User: The target is diaminohydroxyphosphoribosylaminopyrimidine deaminase/5-amino-6-(5-phosphoribosylamino)uracil reductase.

Target sequence: MTPDLLWLRRAVELSRLCPVSETAFAVGAVVVGADGRELATGYSRETDPLDHAEETALRKLRGVNLRDATIYSSLEPCSRRASHPRTCAELILEAGIPRVVYALREPPVFVEGDGAALLTACGVQVVHLEDLADEVRRINAHVLSGHLG

Starting minibinder: NPETPQQKGLKRVLKAMLKEFRKFLIELRKILREGGFSPDETREIVRRISREFLKVYSLVQDLYSRAGQ

Co-folded model of the target and the binder:
Amino acid sequence: MTPDLLWLRRAVELSRLCPVSETAFAVGAVVVGADGRELATGYSRETDPLDHAEETALRKLRGVNLRDATIYSSLEPCSRRASHPRTCAELILEAGIPRVVYALREPPVFVEGDGAALLTACGVQVVHLEDLADEVRRINAHVLSGHLG
Amino acid sequence: NPETPQQKGLKRVLKAMLKEFRKFLIELRKILREGGFSPDETREIVRRISREFLKVYSLVQDLYSRAGQ
Repeated sequence: MTPDLLWLRRAVELSRLCPVSETAFAVGAVVVGADGRELATGYSRETDPLDHAEETALRKLRGVNLRDATIYSSLEPCSRRASHPRTCAELILEAGIPRVVYALREPPVFVEGDGAALLTACGVQVVHLEDLADEVRRINAHVLSGHLG
Repeated sequence: NPETPQQKGLKRVLKAMLKEFRKFLIELRKILREGGFSPDETREIVRRISREFLKVYSLVQDLYSRAGQ
């Protein structure tokens, strides 16, 4: 098992801790330093009902130099939020994180809601590991039932 | 609701913005290196410009959403 898959597994297991929501994804995130150490974790609605996993993890790391870090997320970082001023893609870029790994691609809910493409355009390395995508789909079946074709 | 013609056009704009910004950043990095900027200085300049790009991109996403109303 590669280090990326191990850390992505951790992010997926964190997503199981999310408070129940009928309409919002259950997402987990882990930020890992260049030395392979876990720097912070976050999961959807951990502290605030509107917070995403990525922003929760990043909030714990304000002031930390993350230029060599990787963020692992069970779901592709969002590129649009109707109820929040900043997207997860914006927060990751602002944090200076150069590398993102995710398991499940966000379903196309809007025209270019592809957070991976946005981060890639901005020079962030984005890695999609499908190994755990089915597990993430099962965790989020209640949200995905309206989006599956 | 199906996409309107205006939404379809704005979607093409969003795709073009990503493509051209990626090309712009590649060229920007080359110019900065040739101009004597360090790797760290280049990284910071790119990060700042990318943050501003994300704001502009978000404005166009908002136009897309409004065009469907």

Expert: All structures and outcomes discussed here are computed predictions, with no experimental measurement behind them.

User: True or false: with Y64V, the binder no longer binds the target as well as the starting sequence.

Expert: False; it is predicted to bind about as well. In the binder's second helix, Y64 rests against target V111, while valine meets target F110 instead. Binder R47 gains contact with target E94, and binder Q61 loses its hydrogen bond to the backbone of target S79. The starting design remains the parent sequence, the best so far and the basis for each variant.

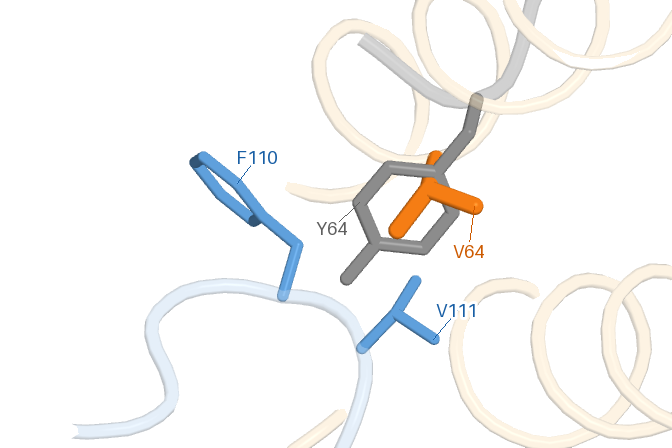
Y64V is shown near target F110 and V111, with the old side chain gray, the new one orange and target residues blue. These views use one predicted model apiece and draw its polar contacts as dashes; the text follows the consensus of the predictions, so the two can differ.

User: Explain how R43A changes binding to the target.

Expert: It leaves predicted binding essentially as is. R43, in the binder's second helix, sits near the similarly charged target R67, whereas alanine has no stable contact. Binder R47 now meets target E94, and binder Q61 leans on target R80 but loses its bond to target S79. Removing the repulsion brings no evident net gain, so the parent sequence stays.

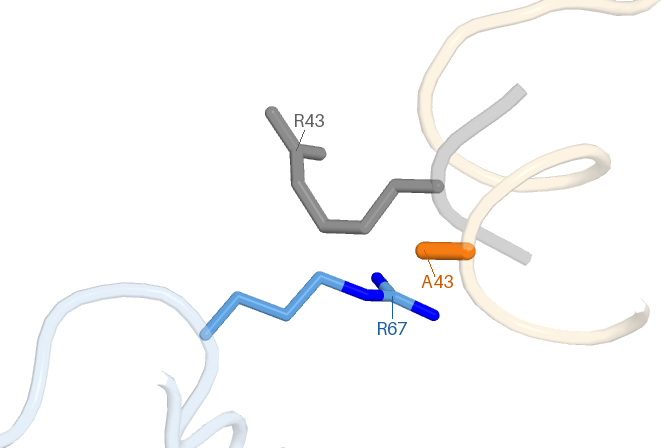
R43A is shown beside target R67.

User: Indicate whether R22S+R29Y+Y57N raises, lowers, or preserves binding.

Expert: It lowers predicted binding sharply. In the parent sequence, first-helix R22 touches target A121, binder R29 grazes target C122 and G123, and second-helix Y57 covers target L118. The variant cannot be placed reliably on the target, so its contacts are unknown. Replacing an aromatic ring with a small polar group beside a leucine is a plausible cause, but this variant does not separate the substitutions.

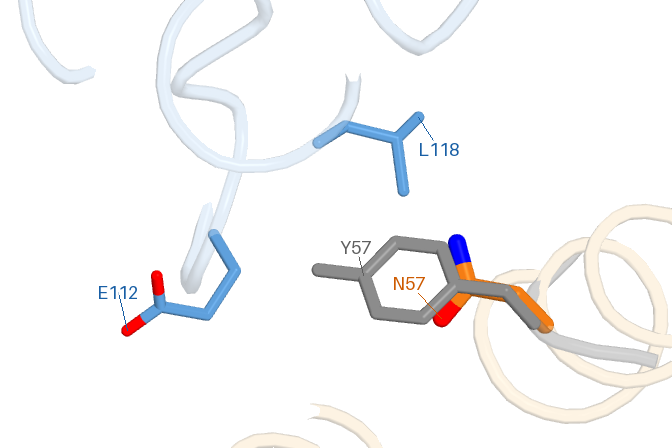
Y57N is shown near target E112 and L118, with the variant laid onto the parent's pose.

User: True or false: with S65D, the binder no longer binds as well as the parent sequence.

Expert: False; computed binding is about the same. Near the end of the binder's second helix, S65 hydrogen-bonds to target R80, and aspartate turns that into a salt bridge. The charges match, but there is no clear advantage, and the substitution is not kept here.

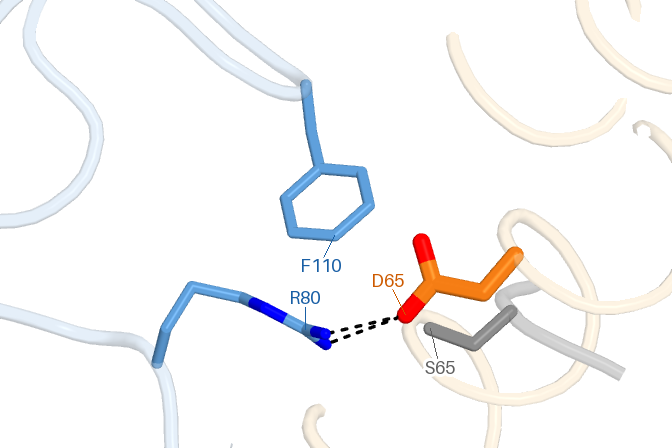
S65D is shown with target R80 and F110.

User: How does S50R+R51N+Y57F change binding?

Expert: It severely erodes predicted binding, leaving no dependable model of the complex. All three positions lie in the binder's second helix: S50 fits against target L93 and C122, R51 touches and forms a salt bridge with target E94, and Y57 contacts target L118. A long, charged arginine may not fit where the small serine sits, though no single substitution can be blamed.

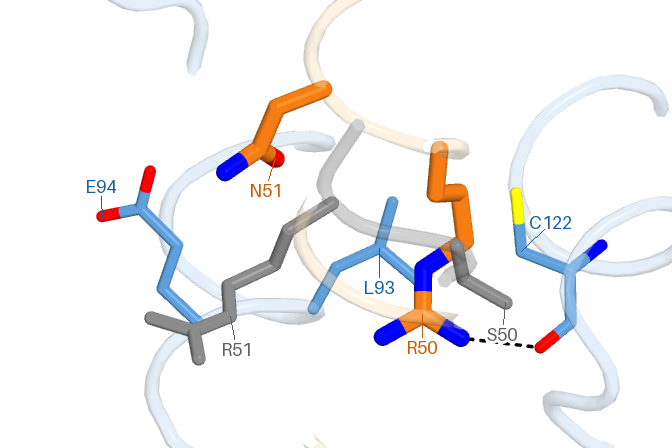
S50R and R51N are shown with target L93, E94 and C122.

User: Does K11A raise, lower, or preserve binding?

Expert: It preserves modelled binding. K11, in the binder's first helix, lies against target V111. Alanine gives up that contact, while binder Q61 settles against target R80. The lysine appears dispensable, but the parent sequence is unchanged.

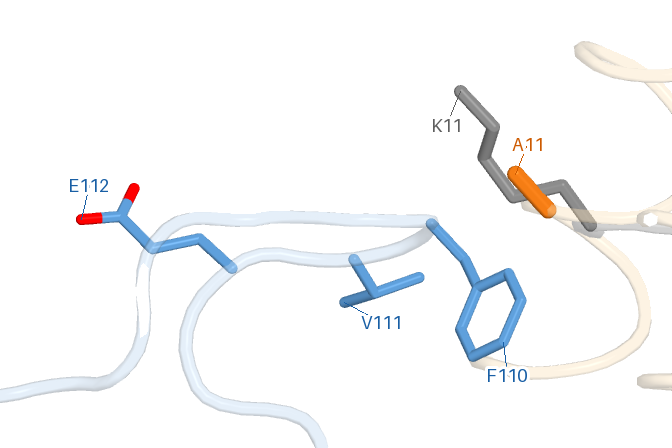
K11A is shown near target F110, V111 and E112.

User: True or false: with L14F+R29N+Q61W, the binder no longer binds as well as the parent sequence.

Expert: True, it is expected to bind less well. In the binder's first helix, L14F trades contact with target E112 for F110 and V111, and R29N loses a faint touch on target C122 and G123. In the second, Q61W exchanges hydrogen bonds with target S79 and R80 for packing against R80 and F110. Binder F21 also reaches target A121. The new aromatic contacts may not repay the lost polar ones, although the individual effects are unresolved.

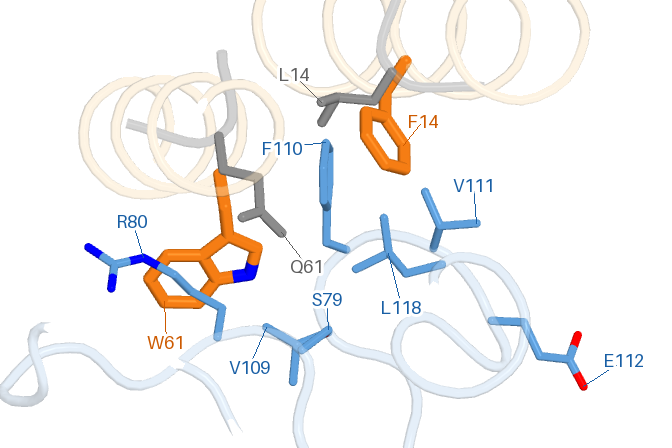
Q61W and L14F are shown with target S79, R80, F110, V111 and E112 among their neighbours.

User: Explain briefly what D62F does to binding.

Expert: It erodes predicted binding. This second-helix position only brushes target R80, whether it holds aspartate or phenylalanine. Binder Q61 loses its hydrogen bond to target S79, but that also happens without penalty in Y64V and R43A. The contacts do not explain this decline.

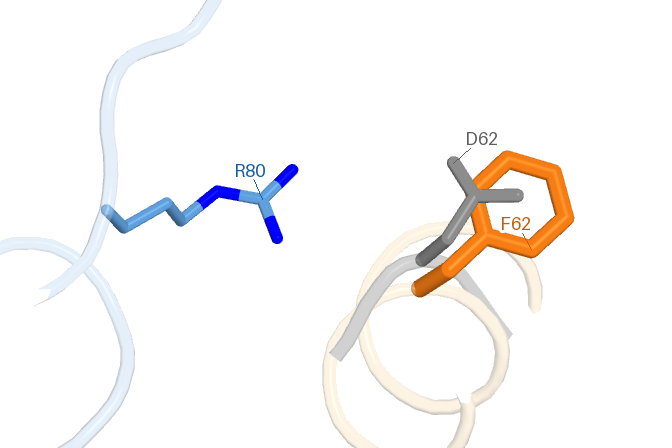
D62F is shown beside target R80.

User: Indicate whether Y57A raises, lowers, or preserves binding.

Expert: It greatly lowers computed binding, and no trustworthy bound arrangement emerges. Binder Y57 lies against target L118, and alanine probably cannot supply the same broad packing surface. This single substitution suggests that losing the tyrosine could also account for the result with R22S+R29Y+Y57N.

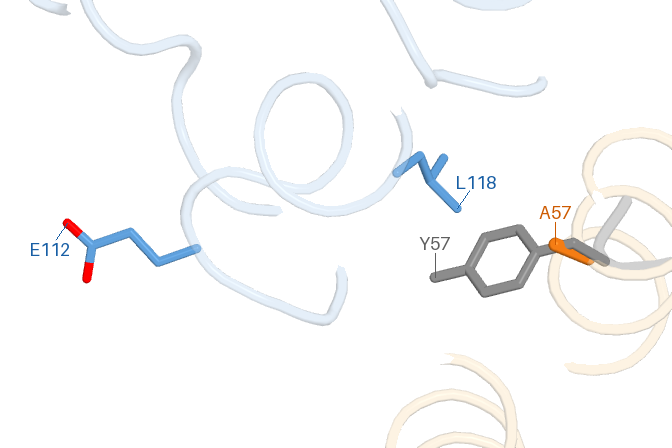
Y57A is shown with target E112 and L118.

User: True or false: R22E leaves the binder weaker than the parent sequence.

Expert: False; it is predicted to bind just about as well. Arginine and glutamate both touch target A121 from the binder's first helix. That contact probably relies on the side chain's carbon stem more than its charge. R22 stays.

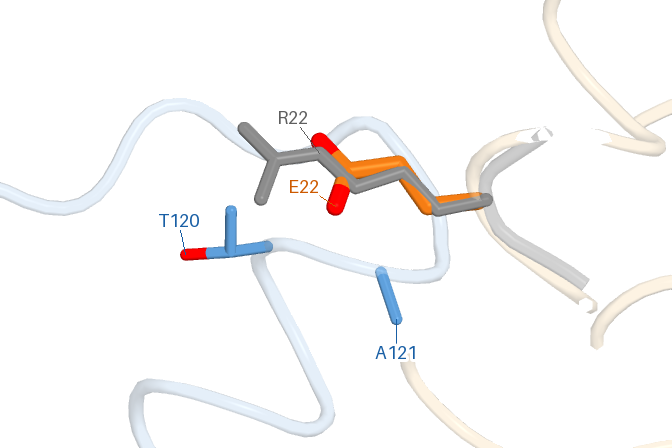
R22E is shown near target T120 and A121.

User: How does P2E change binding?

Expert: It leaves expected binding as is. Position 2 lies in a loop at the binder's N-terminus, where neither proline nor glutamate makes lasting contact with the target. The starting design is still the parent sequence.

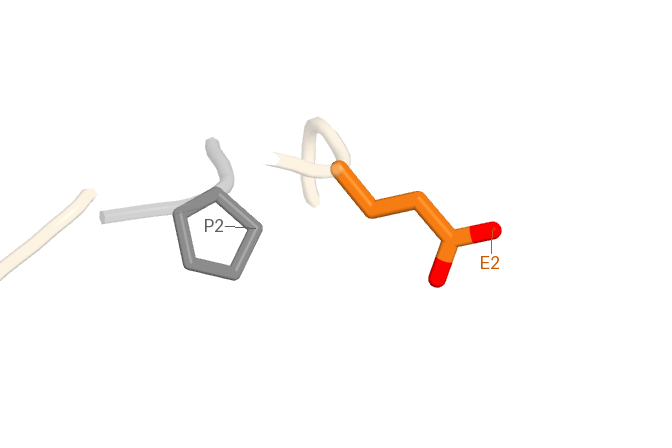
P2E is shown with no target residue close enough to draw.

User: Does L54V raise, lower, or preserve binding?

Expert: It raises predicted binding. L54, in the middle of the binder's second helix, contacts target E90, L93 and L118. Valine keeps E90 and L118 but no longer reaches L93. A smaller hydrophobic side chain may let the helix seat more comfortably, though the contacts alone do not establish that. The L54V variant becomes the parent sequence.

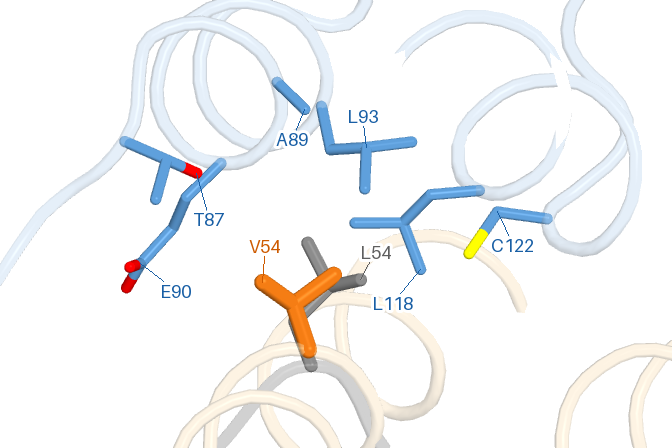
L54V is shown among target T87, A89, E90, L93, L118 and C122.

User: True or false: with R22E added to L54V, the binder no longer binds as well.

Expert: False; modelled binding is about equal. Glutamate again keeps the contact that binder R22 makes with target A121, so the charge here still seems unimportant. Only L54V is carried forward.

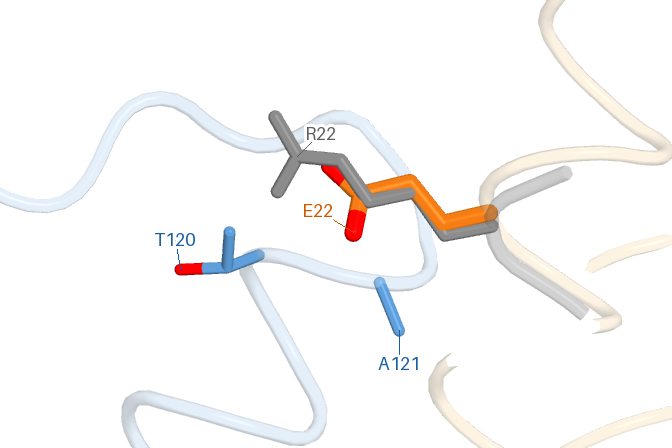
R22E is shown in the L54V background with target T120 and A121.

User: Explain how R51L changes binding.

Expert: It boosts predicted binding. In the binder's second helix, R51 lies along target E94 and forms a salt bridge with it. Leucine gives up the bridge, still touches E94 and adds target L93. Hydrophobic packing seems to be worth more here than a charge pair, which must compete with water. The parent sequence now carries R51L+L54V.

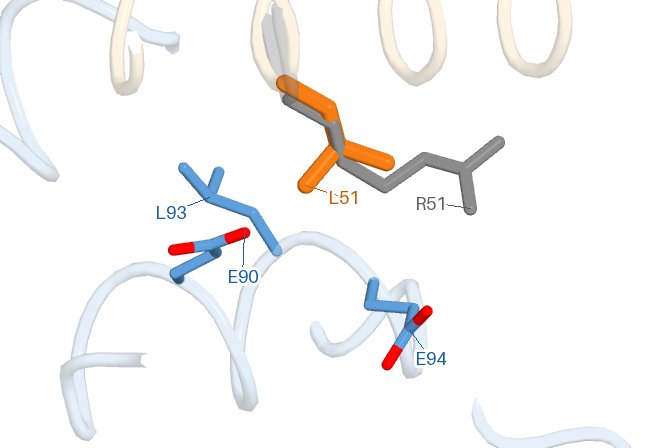
R51L is shown with target E90, L93 and E94.

User: Indicate whether F21N+L25V+S65D raises, lowers, or preserves binding.

Expert: It raises computed binding. In the binder's first helix, F21N replaces packing against target C122 with a hydrogen bond to the backbone of target A121, while L25V keeps contact with C122. Binder S65, which only skims target R80 in this parent, becomes an aspartate that forms a salt bridge with it. Binder R22 also gains target T120, and binder R29 rests on target G123 and hydrogen-bonds to its backbone.

Smaller side chains may let the first helix approach the end of the target helix, where backbone groups are available. S65D alone is neutral in the starting design, but the credit cannot be divided in this background. All three substitutions join the parent sequence.

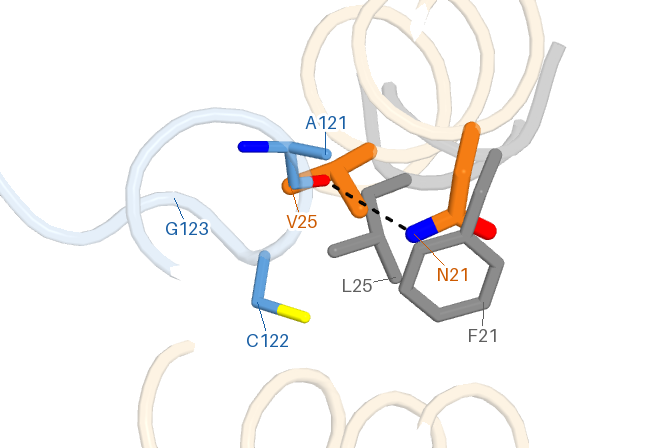
L25V and F21N are shown with target A121, C122 and G123.

User: True or false: with K11A+L18F+S58T, the binder no longer binds as well as this parent sequence.

Expert: True, it is predicted to bind far less well. In the binder's first helix, L18 nestles among target A117, L118 and A121; phenylalanine keeps the first two but exchanges A121 for V111. K11A removes a marginal contact with target E112, and second-helix S58T firms up contact with target R81. Binder L14 and Q61 now meet target F110, and binder K15 meets target V111.

The bulky ring may shift the binder toward that target loop. K11A alone is neutral in the starting design, which casts suspicion on the other two, but neither is isolated. The variant is set aside.

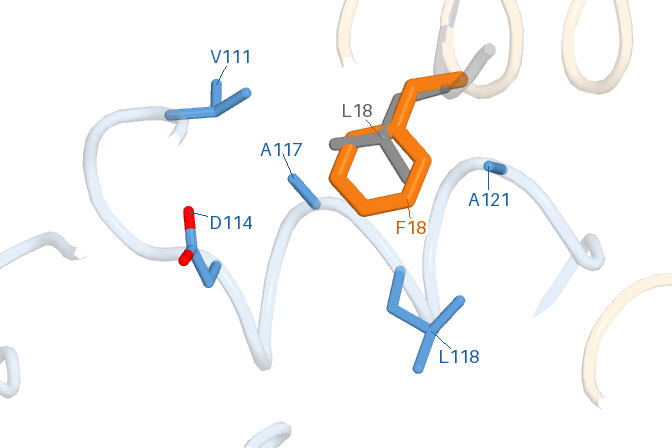
L18F is shown among target V111, D114, A117, L118 and A121.

User: How does R22E change binding in the current parent sequence?

Expert: It leaves predicted binding much as it is. Binder R22 now touches target T120 and A121, and glutamate retains only A121. The T120 contact appears to add little, and the parent sequence stands.

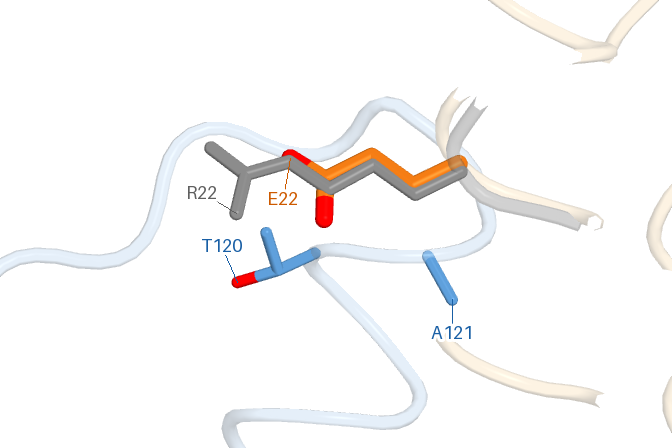
R22E is shown in the current parent beside target T120 and A121.

User: Which design is best overall?

Expert: The variant carrying F21N+L25V+R51L+L54V+S65D. It is predicted to bind far better than the starting design, and its interface is modelled with confidence.

Final sequence: NPETPQQKGLKRVLKAMLKENRKFVIELRKILREGGFSPDETREIVRRISLEFVKVYSLVQDLYDRAGQ

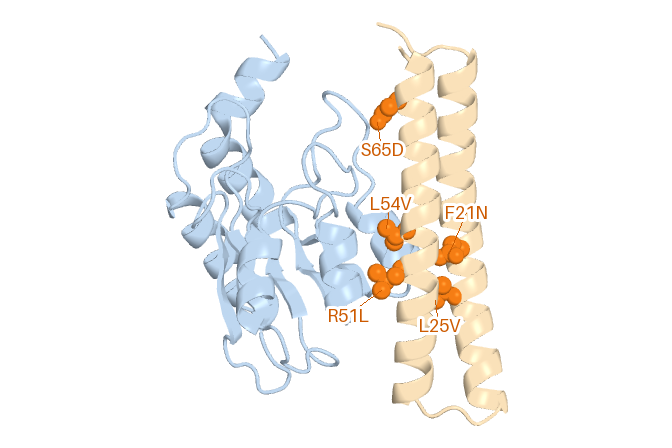
The whole final complex is shown with the target pale blue, the binder pale orange and side chains that differ from the start as orange spheres.

User: What does this target want from a binder?

Expert: The predictions favor compact hydrophobic packing over target L93, L118, A121 and C122. Binder L18, V25, L51, F53 and V54 supply it, alongside the small S50. Single substitutions support leucine over arginine at 51 and valine over leucine at 54. They also favor keeping binder Y57, which in the final model covers target L118 and hydrogen-bonds to target D114.

Around that core, the favored design has polar partners. Binder N21, R29, R47 and Q61 hydrogen-bond to the target backbone at A121, G123, E94 and S79, respectively. Acidic binder residues D40 and D65 pair with target R67 and R80. Binder positions 2, 11, 22, 43 and 64 tolerate the single substitutions tried.

The predictions argue against cutting binder Y57 down to alanine or placing phenylalanine at 62. Larger side chains at binder positions 14, 18, 50 and 61 also warrant caution, although that evidence comes only from combined substitutions.